Engineer: The target is a gamma-glutamylcyclotransferase family protein from Henriciella sp.

Target sequence: MSTKTVKQDVPAARLYFAYGSNLKTEQLEKRVGPVEPVALARLDDYKLVFNRRGSYRPGGVASIKPYKASTVYGVVFKLGEEAFSKLDEIEDPAAYERVPLTVTTEDGKPLRCQTYVAFPQGYFPPSPAYLDIIREGAREHGLPPDYVRALGRRQVLQEAA

Starting minibinder: MTLEEAVKFMFEISNRMGIDLPELLSKMSKESAVKFAKEFVDNFLDPEEDLGDLDIDEIPNEKIAEVIEKFIQ

Backbone model:
Amino acid sequence: MSTKTVKQDVPAARLYFAYGSNLKTEQLEKRVGPVEPVALARLDDYKLVFNRRGSYRPGGVASIKPYKASTVYGVVFKLGEEAFSKLDEIEDPAAYERVPLTVTTEDGKPLRCQTYVAFPQGYFPPSPAYLDIIREGAREHGLPPDYVRALGRRQVLQEAA
Amino acid sequence: MTLEEAVKFMFEISNRMGIDLPELLSKMSKESAVKFAKEFVDNFLDPEEDLGDLDIDEIPNEKIAEVIEKFIQ
């Protein structure tokens, strides 16, 4: 009897789609304990946005919003038992909402998971350091090179002269 | 929504957030201020629900800069 791939036997409640600074595995593990990247994925008809001011740093923080003909790339992580409870606290429930969504894996299959979406406030360019964390995570997992280059072209918080 | 309405809204939202956007944009190059306005549209506004026929990428940057200047002063 054929066996299913190990990446598809995890319930959606344990799967987290990261698209921001949590793409960097080291950062995510410091926050929630051991994690396992199980799929590269895309979220079609969504755009990566910086629509909320950071609480403790200058600049905006990453979110996603529906946006026709745009795509967000990220990583689906399998999380440990209490990791979502830790993320809920870290992501500040006044700033981010945990929501279910379906992403598309590299082989075209739908995968149900959860992610965090910011409550929008406007447009706030990210700091260079914050954007660099996102880019480092994107490179770490091998997200499409054109996507990583586009991240590098996003407007960053301009320092005063 | 017209270009002028979108730019006005950008300044109104920023003011509500306690940001002195006229001061911030006055410290930027014209090119950076135009990019900021384009990013506001892309990051905060809904192309189908808010923008109507407005396509800010089709508007000459000089025109966008002129409209921004109205709100800086």

Analyst: All structures and outcomes here are model predictions, not laboratory measurements.

Engineer: The first trial makes E39R and F40W in the binder's third helix. What happens?

Analyst: The pair is predicted to be highly damaging. Binder E39 and F40 originally rest against target Y123, and E39 forms a salt bridge with target R154. The variant cannot be placed reliably. Arginine may repel R154, or tryptophan may be too bulky, but their effects are not separated.

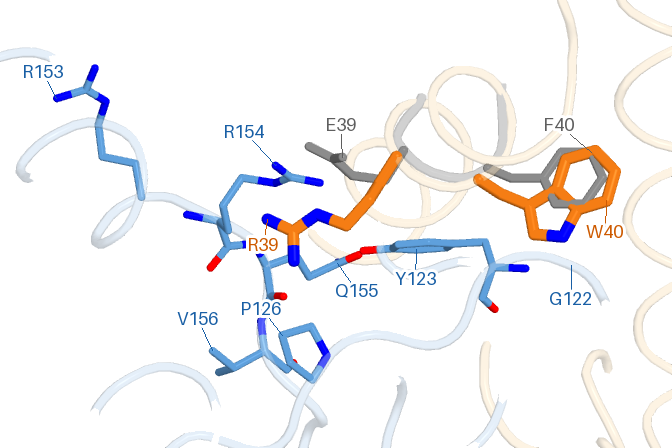
E39R and F40W overlaid on the earlier pose near target Y123 and R154, with old side chains gray, new ones orange and target residues blue. These views use one predicted model apiece and draw its polar contacts as dashes; the text goes by what most predictions agree on, which may be fewer bonds.

Engineer: What about F36N and E39P, in the same helix?

Analyst: This variant is far inferior to the start by the score, with no dependable binding arrangement. It gives up the salt bridge and the ring of binder F36, which lies against target Y123, P125 and Q155. Proline may also distort the helix.

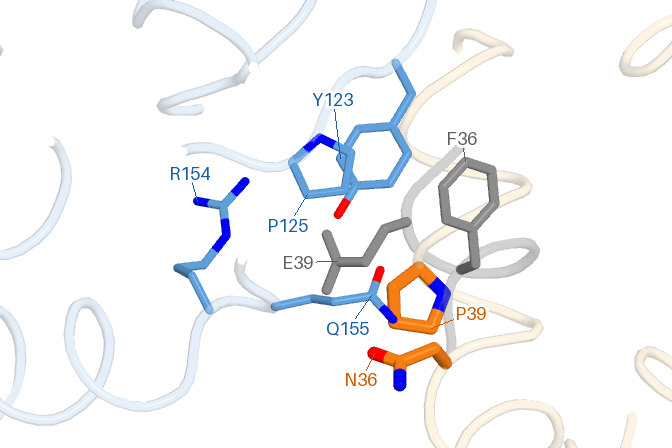
F36N and E39P overlaid on the earlier pose, with target Y123, P125, R154 and Q155.

Engineer: And N43D, further along that helix?

Analyst: It is predicted to bind more tightly and becomes the best design so far. Like asparagine, aspartate sits against target V49 and Y123 and hydrogen-bonds to the target F50 backbone. Where asparagine offers a hydrogen bond to target R154, aspartate forms salt bridges with both K47 and R154, so charge pairing probably explains the gain. Its backbone also bonds to target K65. Binder E39 gains contacts with target Y123, R154 and Q155, while binder S32 loses its bond to Q155.

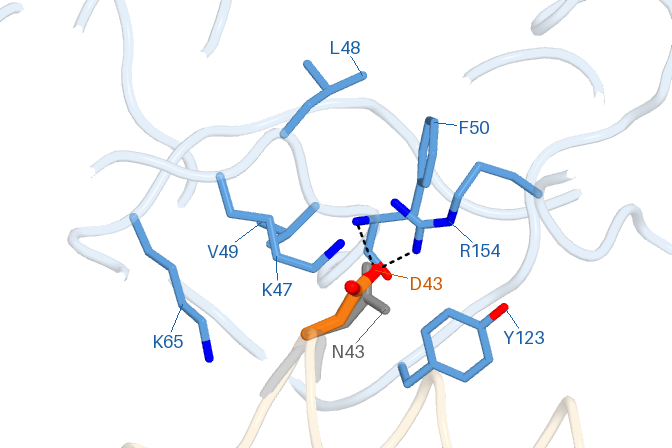
N43D among target K47, V49, F50, K65, Y123 and R154.

Engineer: How do M17N in the first helix and S32Q in the third fare?

Analyst: They are predicted to be advantageous together, and both are kept. Binder N17 retains methionine's contacts with target R53 and F124, and trades packing against target Q121 for a hydrogen bond to its backbone. Binder position 32 only grazes the target before and after, and binder I19 loses contact with R53. The new hydrogen bond may help, though neither mutation is tested alone.

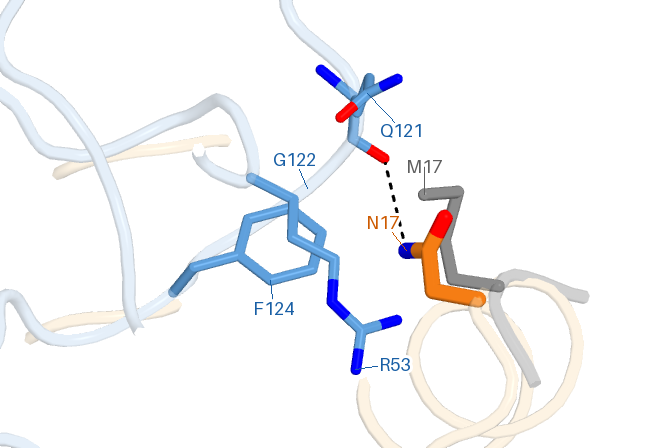
M17N beside target R53, Q121, G122 and F124.

Engineer: What comes of K35Q and D42E, in the third helix?

Analyst: Binding is predicted to be much weaker, so the pair is dropped. Binder K35 hydrogen-bonds to the target R153 backbone and leans on Q155, while binder D42 bonds to target K65 and Y67. The variant sits differently, and neither new residue holds a steady contact. The contacts do not explain why it moves.

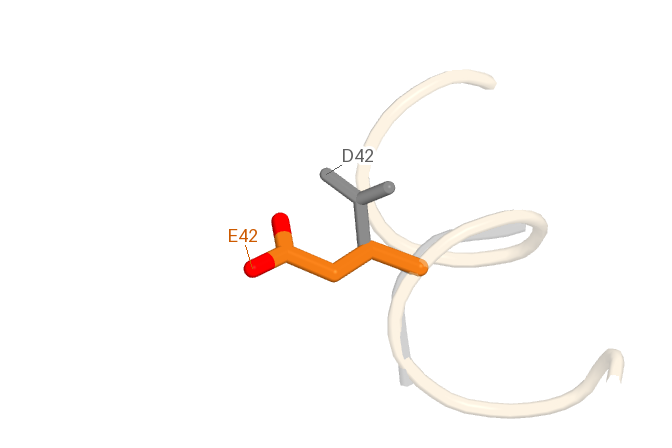
D42E with the old binder overlaid on the new pose, and no target residue near enough to draw.

Engineer: Suppose K35Q comes with F36Y and D42N instead?

Analyst: That combination is superior by the score, and all three carry forward. Binder Q35 preserves lysine's contacts, and N42 preserves the hydrogen bonds to target K65 and Y67, though not the packing against Y67. Those bonds apparently need no charge. Binder Y36 stays against target Y123 and P125 and reaches Q155, which F36 in the preceding best design does not. No single mutation can take the credit.

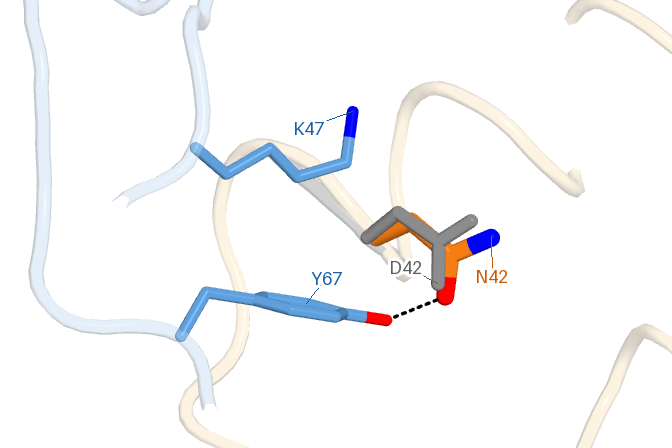
D42N near target K47 and Y67.

Engineer: The next trial combines Q32N, Q35D and F44L, all in the third helix. What is the result?

Analyst: It is far inferior by the score, and no reliable complex emerges. Beforehand, binder Q32 hydrogen-bonds to target Q158, Q35 to the target R153 backbone, and F44 covers target P120, Q121 and G122. Shorter polar side chains may not reach their partners, and leucine may cover that loop less well than a flat ring.

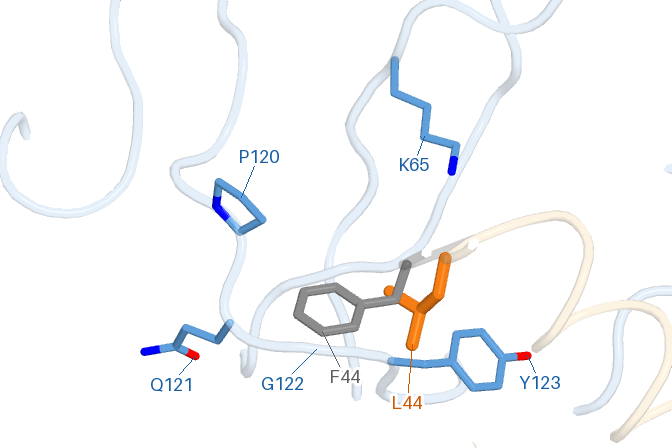
F44L with target K65, P120, Q121, G122 and Y123.

Engineer: What about changing two of the helix's rings, with Y36H and F40Y?

Analyst: The variant is predicted to bind more weakly and is set aside. Binder H36 keeps tyrosine's contacts and adds a hydrogen bond to target Q155, while Y40 still meets target Y123. The contacts do not explain the decline; an extra hydrogen bond need not improve a design.

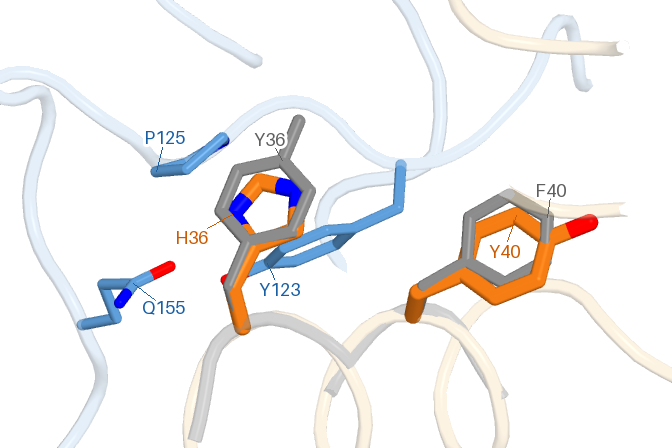
Y36H and F40Y beside target Y123, P125 and Q155.

Engineer: And Y36F, N42D and D43E together?

Analyst: They are predicted to be severely damaging, leaving the binder's placement uncertain. The first two restore starting residues. The third keeps the charge but lengthens the side chain that bridges target K47 and R154 and bonds to the F50 backbone. That site may require aspartate's exact reach, although this trial does not isolate it.

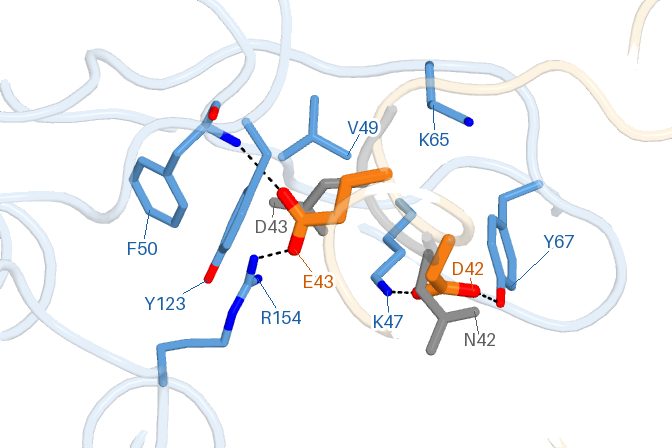
D43E and N42D among target K47, F50, K65, Y67 and R154.

Engineer: What does F40Y do alone?

Analyst: It is far inferior by the score to the best design so far. Either ring contacts target Y123, but binder Q35 loses its packing against target Q155, and binder P47 against target Y67. The added hydroxyl may be awkward to accommodate and shift the binder.

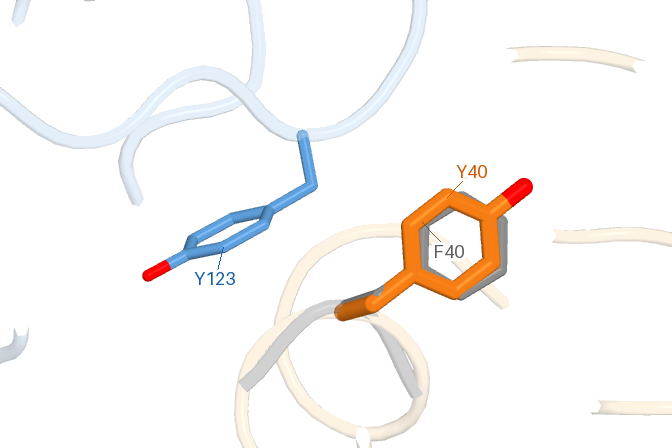
F40Y next to target Y123.

Engineer: How about E39W with D43I?

Analyst: Much weaker binding is predicted, with no trustworthy arrangement of the two proteins. Both binder acids pair with target R154, and D43 also pairs with target K47. Hydrophobic replacements cannot form those salt bridges and probably leave the positive patch without partners.

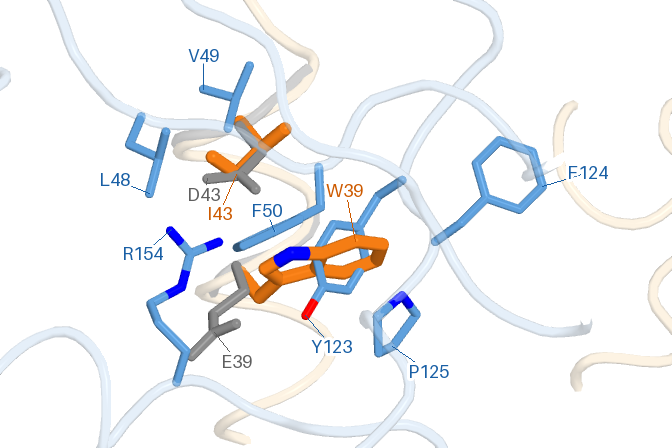
D43I and E39W overlaid on the earlier pose, with target V49, F50, Y123 and R154.

Engineer: What follows from K27M, in the second helix, with F44D?

Analyst: The pair is predicted to be very damaging, and the binder cannot be confidently positioned. Binder K27 has no stable target contact, whereas F44 lies across target P120, Q121 and G122. Replacing that ring with a small charged group is the likelier cause, though that is an inference.

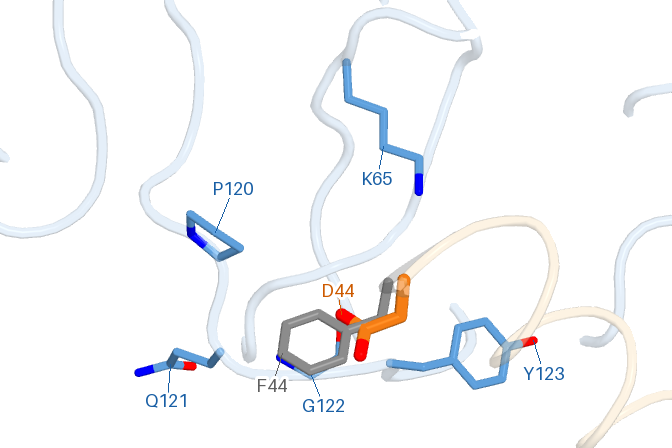
F44D overlaid on the earlier pose near target P120, Q121 and G122.

Engineer: And N42F with L45Y, in the loop after the third helix?

Analyst: This variant is far inferior by the score and has no reliable placement. Binder N42 and L45 both hydrogen-bond to target K65 through their backbones, and N42 also bonds to target Y67. Phenylalanine cannot make that side-chain bond, and two large rings may keep the backbone from approaching K65.

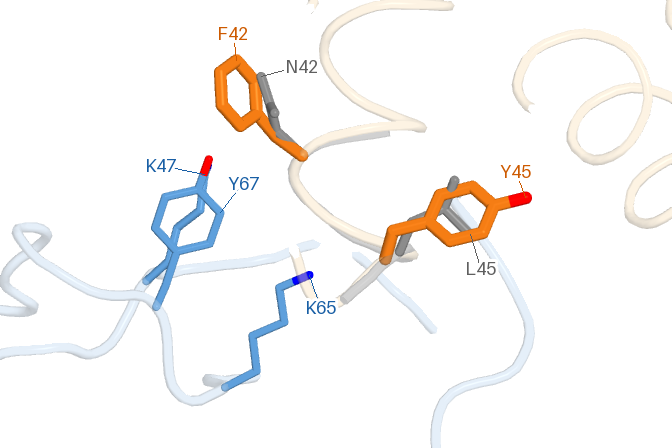
N42F and L45Y overlaid on the earlier pose, with target K47, K65 and Y67.

Engineer: What happens with S14D, in the first helix, plus N42E?

Analyst: The pair is predicted to bind more tightly and gives the new best design so far. Binder D14 just brushes target Y123, where serine has no steady contact. Binder E42 keeps the backbone bond to target K65 but loses the bond to Y67. These contacts do not explain the gain, though added negative charge may suit this basic surface. Binder Q35 and E42 now coexist despite faring badly together earlier, so their effect seems to depend on the surrounding sequence.

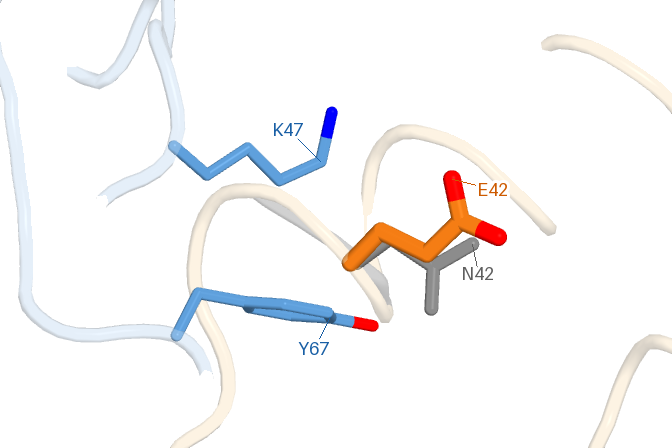
N42E near target K47 and Y67.

Engineer: How does F40Y fare in this new background?

Analyst: It is predicted to be damaging, though less so than before, and phenylalanine stays. Both rings again touch target Y123, so the contacts leave the penalty unexplained.

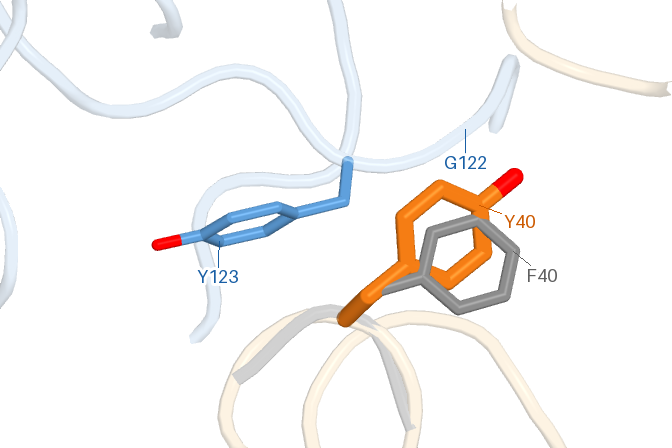
F40Y beside target G122 and Y123.

Engineer: And F71Y, in the fifth helix?

Analyst: It is predicted to be tolerated, with essentially no change, and is not adopted. Neither ring has a lasting target contact, which probably explains why the hydroxyl matters little here.

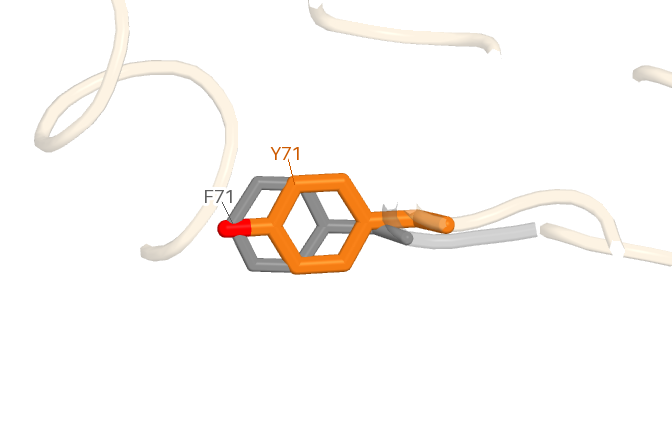
F71Y, with no target residue close enough to show.

Engineer: Which design is best overall?

Analyst: The one carrying S14D, M17N, S32Q, K35Q, F36Y, D42E and N43D. It is far superior to the start by the score, and its interface is predicted with confidence.

Final sequence: MTLEEAVKFMFEIDNRNGIDLPELLSKMSKEQAVQYAKEFVEDFLDPEEDLGDLDIDEIPNEKIAEVIEKFIQ

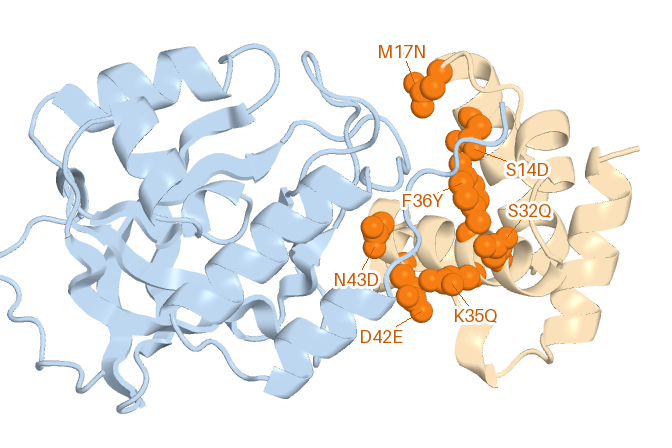
The whole final complex, with the target pale blue, the binder pale orange and side chains that differ from the start as orange spheres.

Engineer: So what does this target want from a binder?

Analyst: The predictions favor a third helix that combines acids with aromatic rings. Binder D43, the only individually isolated gain, pairs with target K47 and R154, and binder E39 also engages R154. Binder Y36, F40 and F44 cover the target loop from P120 to P125, with phenylalanine preferred over tyrosine at 40.

Around that core, the amides of binder N17 and Q35 hydrogen-bond to the target backbone, while the binder backbone at 42, 43 and 45 holds target K65. Position 42 accepts aspartate, asparagine or glutamate, depending on context.

The predictions argue against removing either core acid, lengthening D43, putting proline in the third helix, giving up the rings at 36 or 44, or adding rings at 42 and 45. Those warnings come from combined mutations, so each is less certain than the one against F40Y.